Researcher: The target is an SMI1/KNR4 family protein from Teredinibacter turnerae.

Target sequence: MDSIKINRLIEAIRASDDGDVFDIPNSKSCTLVSDKEIDDVEAKLNFNLCEDYRQFIRTWGQIENINLSIIGMFYSKGVLEEVFYNSTSRYFAKEYFEGIDVRNRTIIGVVPEDEEWFYVLDHTKTIVSPFDPFAKKYVTQQECSLEDFILESLEFG

Starting minibinder: MDKEELVRLLREFLESRGFRVEIEERYGKYGWYYAVHVYDPRGLELTVRVRYYKGKFYLGIQYKDADASKSLGRLVLDAVRRAIAEFERR

Backbone model:
Amino acid sequence: MDSIKINRLIEAIRASDDGDVFDIPNSKSCTLVSDKEIDDVEAKLNFNLCEDYRQFIRTWGQIENINLSIIGMFYSKGVLEEVFYNSTSRYFAKEYFEGIDVRNRTIIGVVPEDEEWFYVLDHTKTIVSPFDPFAKKYVTQQECSLEDFILESLEFG
Amino acid sequence: MDKEELVRLLREFLESRGFRVEIEERYGKYGWYYAVHVYDPRGLELTVRVRYYKGKFYLGIQYKDADASKSLGRLVLDAVRRAIAEFERR
């Protein structure tokens, strides 16, 4: 995953007037996690995160934006926030995921409104698939790599 | 702001390009926004969220048609951006 390209877009957003609706947890009250915290969450998941998502967590923790957040994990004031794990647990338990293949998958993208798509990462393929909770299916024709998902989310913000 | 004029411009710029639209006002974490549901004659479906927050417009896109291309979605988004630019000029 090309962090230089991603950081260029992040810096452009921070230089604009959009700073109050754009947030990455590397402020004075938020710190990034180490590989240890990621290894511990993998043990709870009972599968490994793909390398690109591990890099995402280690590099940015999370990218919160007004229209789409790419969730992750980070420390906030010394408290470990496992945002993607908690979101995955919450939403994969919903009725609209019944019968849906969620093996080796986590939710990594959420919209601030409740009735929109979720964005699900397949950690074996490193592919992000939108999930439509009303149709109860993955929108496979809109699948993309994790890198492209991040770049496109930043571009549309 | 004149929300009715904004809706009229969004509809005009999209319909003049051959899209059928259904526009719905929604409320979320950052206040109100328009969910602009966009259809074309081939059955393409996507939604553009037009959000106004702290004096600025923010756009999000959600593809709903399995056959939609990213380039066609960018064409729709360009039409929405032009409608907003015209709204702000007036």

Modeller: All structures and binding changes here are computed predictions, unconfirmed by measurement.

Researcher: Tell me if T47L with Y63R compromises binding.

Modeller: It doesn't; predicted binding strengthens greatly, making this the parent sequence. On binder strand 4, Y63 rests against target W117 and Q142, whereas R63 keeps Q142 and hydrogen-bonds to it through its backbone. Position 47, on strand 3, makes no lasting contact either way. This design alone cannot divide the credit.

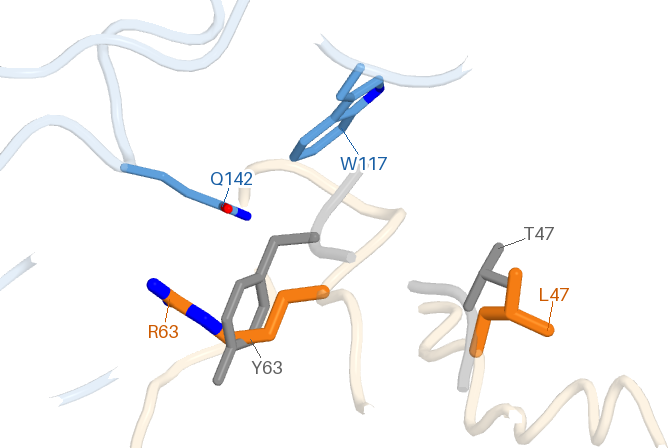
Y63R and T47L with target W117 and Q142, showing old side chains in gray, new ones in orange and target residues in blue. In every panel, a dashed line is a polar contact in that particular model; the description keeps to bonds found in a majority of the models.

Researcher: Would L59F make a stronger or weaker candidate?

Modeller: Weaker, the prediction suggests. The backbone of L59, on strand 4, hydrogen-bonds to target N67, while F59 engages target G157 instead. The binder shifts, losing its R51 bond to N67 and its R49 salt bridge to target E116. The bulkier ring may not fit the original arrangement.

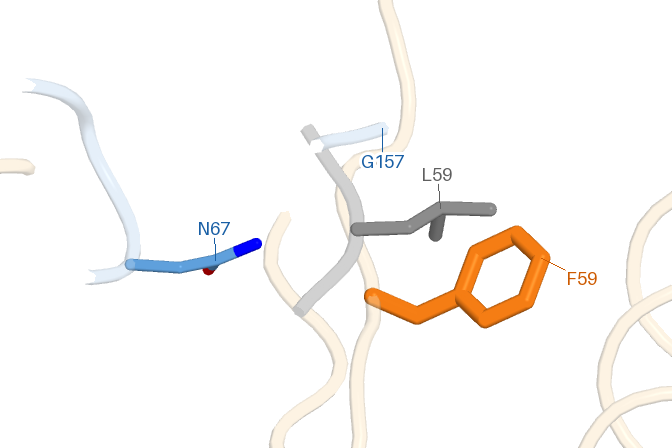
L59F with target N67 and G157.

Researcher: Is the design with A68Y and R74K a poorer binder than the parent sequence?

Modeller: Yes, far poorer in the model. On binder helix 2, K74 still lies against target F156 but lacks arginine's salt bridge to target E155. In the binder loop, A68 grazes target Q142, while Y68 finds no steady partner. Either mutation could be responsible.

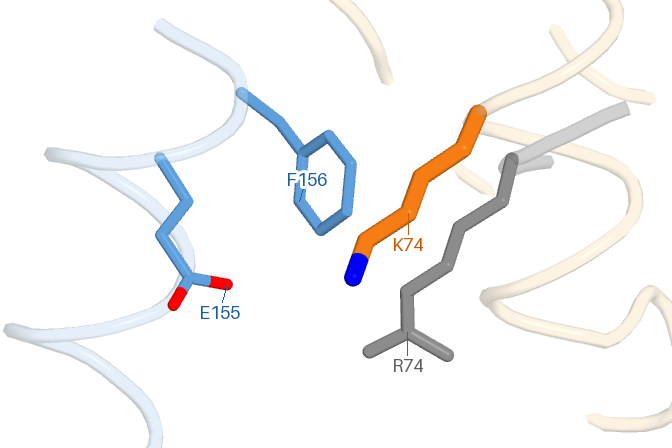
R74K with target E155 and F156.

Researcher: Does Y33M outperform the parent sequence?

Modeller: No, it is predicted to underperform. Both side chains on binder strand 2 touch target E113. A flat, rigid ring may cover that residue better than flexible methionine does.

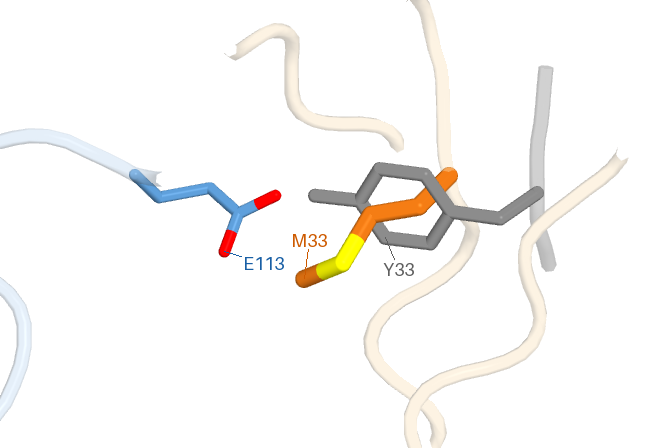
Y33M with target E113.

Researcher: Is Y30L a gain-of-affinity mutation?

Modeller: No, it reduces predicted affinity. Tyrosine and leucine in this binder loop both lean on target I66, so the contacts don't explain the drop.

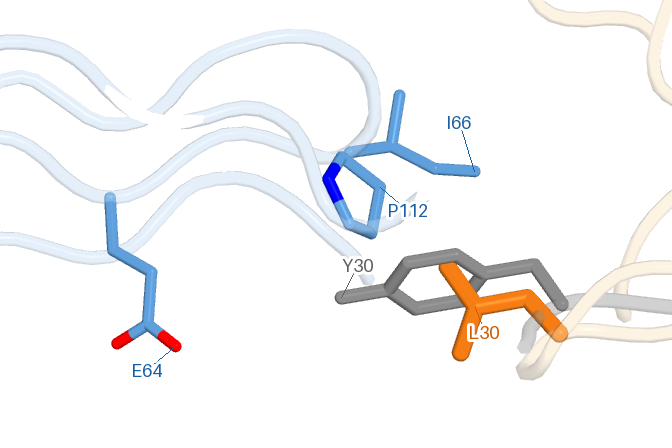
Y30L with target E64, I66 and P112.

Researcher: What happens to binding with I84V?

Modeller: It is predicted to go up, and this becomes the parent sequence. Neither residue on binder helix 2 steadily touches the target. Removing one carbon might help the binder's own packing, but the interface offers no explanation.

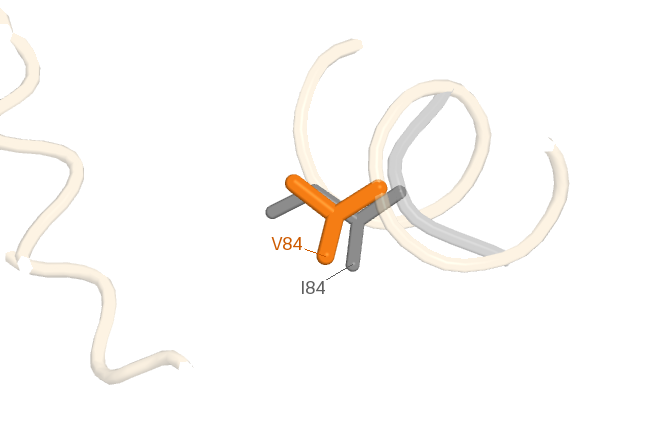
I84V, with no target residue near enough to draw.

Researcher: Tell me if R63Q compromises binding.

Modeller: Yes, severely, according to the prediction. Arginine packs against target Q142 and bonds to it through the backbone, whereas glutamine only brushes Q142 and W117. The shorter, neutral side chain seems unable to preserve that fit.

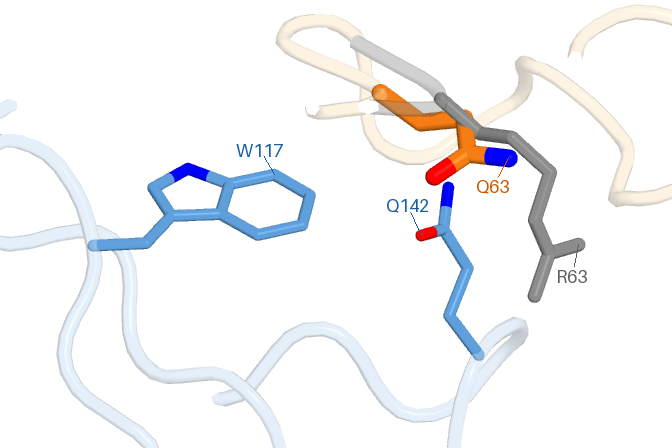
R63Q with target W117 and Q142.

Researcher: Is the E45Y design a stronger or weaker candidate?

Modeller: Neither; it is predicted to be equivalent, so E45 stays. This position on binder strand 3 has no lasting target contact with either residue, which may be why it tolerates losing its charge.

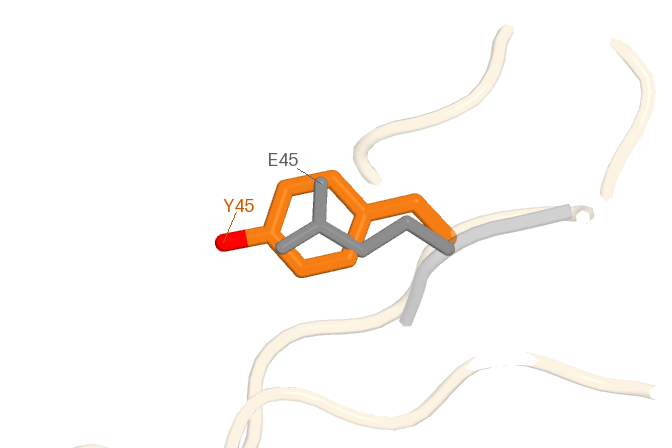
E45Y, with no target residue near enough to draw.

Researcher: Do Q62M and D67S together make a poorer binder?

Modeller: Yes, a poorer one is predicted. On binder strand 4, methionine lies against target W117 just as glutamine does. In the following loop, serine skims target Q141 as aspartate does. These similar contacts leave the loss unexplained, and neither mutation can be singled out.

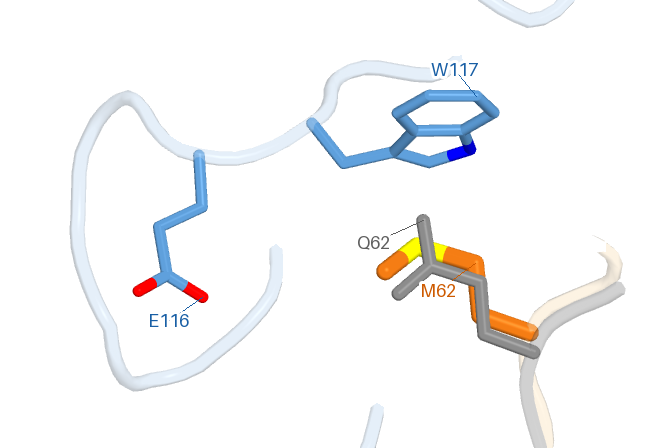
Q62M with target E116 and W117.

Researcher: Is it correct that R63Y outperforms the parent sequence?

Modeller: No, it falls far behind in the prediction. Tyrosine still touches target Q142, but the backbone bonds to Q142 from binder positions 63 and 65 disappear. Because L47 remains, this reversal suggests that arginine is a major source of the first design's gain.

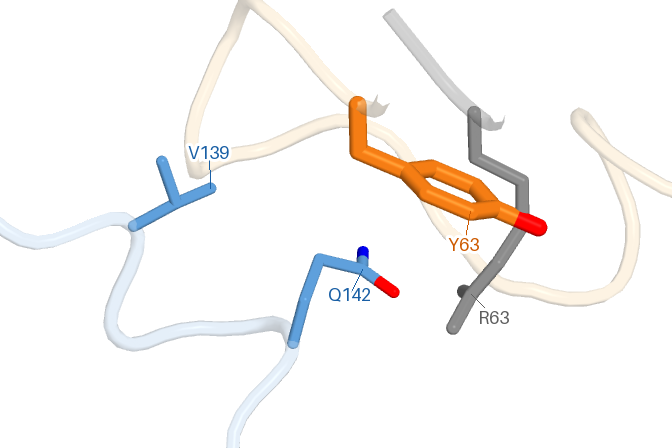
R63Y with target V139 and Q142.

Researcher: Does R63K gain affinity?

Modeller: No, predicted affinity falls sharply. Lysine keeps the backbone bond to target Q142 and adds a salt bridge to target E152, but no longer packs against Q142. Positive charge alone thus seems insufficient. Given the glutamine and tyrosine results too, this site may need arginine's combination of reach and a flat, charged tip.

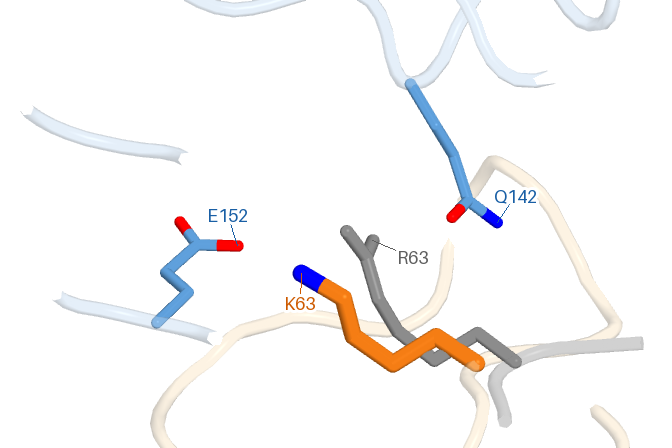
R63K with target Q142 and E152.

Researcher: What does A66R do to binding?

Modeller: Predicted binding goes down steeply. In the binder loop, both residues touch target Q141, but only alanine makes a backbone bond to target Q142. Binder R63 also loses its packing against Q142, suggesting that a large side chain disturbs this close approach.

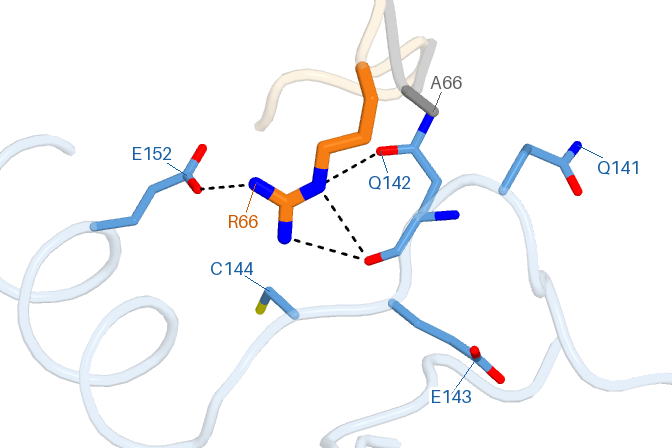
A66R, with the old binder laid onto the new pose, beside target Q141, Q142, E143, C144 and E152.

Researcher: Tell me whether D65N compromises binding.

Modeller: Yes, the predicted loss is large. This binder loop position keeps its backbone bond to target Q142, and binder R63 even gains a salt bridge to target E152, so the contacts give no reason. Aspartate's charge might help hold the loop's shape.

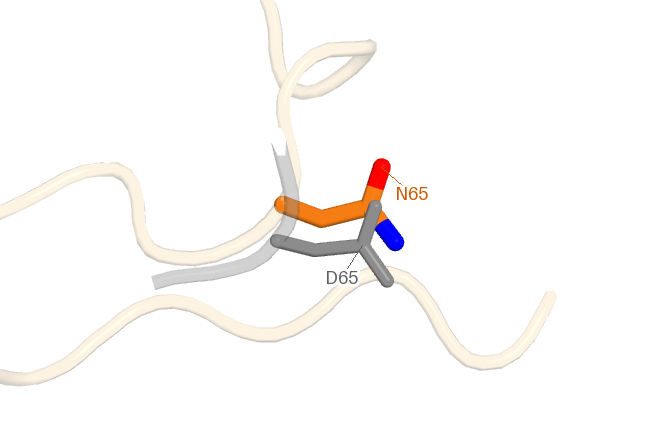
D65N, with no target residue near enough to draw.

Researcher: Would I61V be a stronger or weaker candidate?

Modeller: Stronger, as modelled, and it becomes the parent sequence. On binder strand 4, valine keeps isoleucine's contact with target F156 and adds a hydrogen bond between their backbones. Binder R63 now reaches F156 and takes over the salt bridge to target E152 from binder K70. The smaller side chain may allow a closer fit, though that backbone bond also appears in some weaker designs.

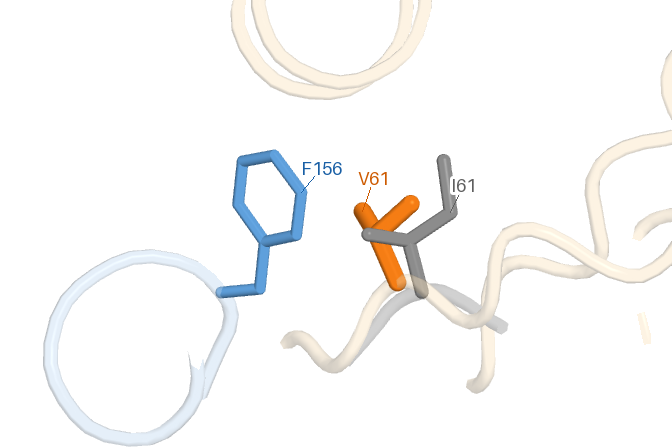
I61V with target F156.

Researcher: Is the R74E design a poorer binder than the parent sequence?

Modeller: Yes, much poorer by prediction, so R74 stays. Glutamate on binder helix 2 still touches target F156 but gives up arginine's packing and salt bridge with target E155. Binder R63 also loses target E152 and F156. Repulsion from this acidic patch is a plausible cause.

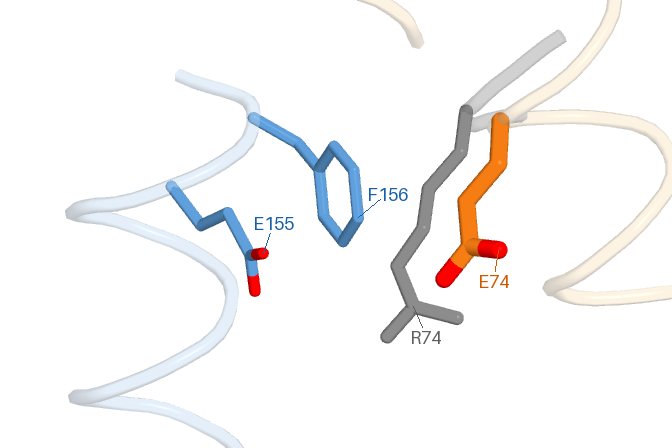
R74E with target E155 and F156.

Researcher: Which design is best overall?

Modeller: The one carrying T47L, I61V, Y63R and I84V, which is predicted to bind far better than the start.

Final sequence: MDKEELVRLLREFLESRGFRVEIEERYGKYGWYYAVHVYDPRGLELLVRVRYYKGKFYLGVQRKDADASKSLGRLVLDAVRRAVAEFERR

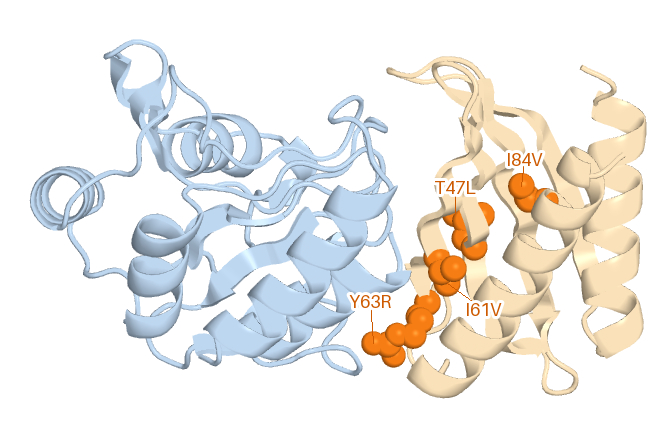
The final complex, with the target pale blue, the binder pale orange and side chains that differ from the start as orange spheres.

Researcher: What does this target want from a binder?

Modeller: The predictions favor arginine at binder positions 63 and 74, facing target Q142, E152, E155 and F156, with a compact valine at 61 against F156. They favor leucine at 59 beside target N67, aspartate at 65 and a small alanine at 66 near target Q141 and Q142, and tyrosines at 30 and 33 against target I66, P112 and E113. Away from the interface, they prefer valine to isoleucine at 84.

Other modelled contacts are untested by mutation: binder R49, R51 and K56 pair with acidic target residues, while binder Y53 and Y58 cover target V21 and I66.

The predictions argue against bulkier residues at 59 or 66, negative charge at 74, and assuming that similar residues are interchangeable, especially lysine for R63 or asparagine for D65.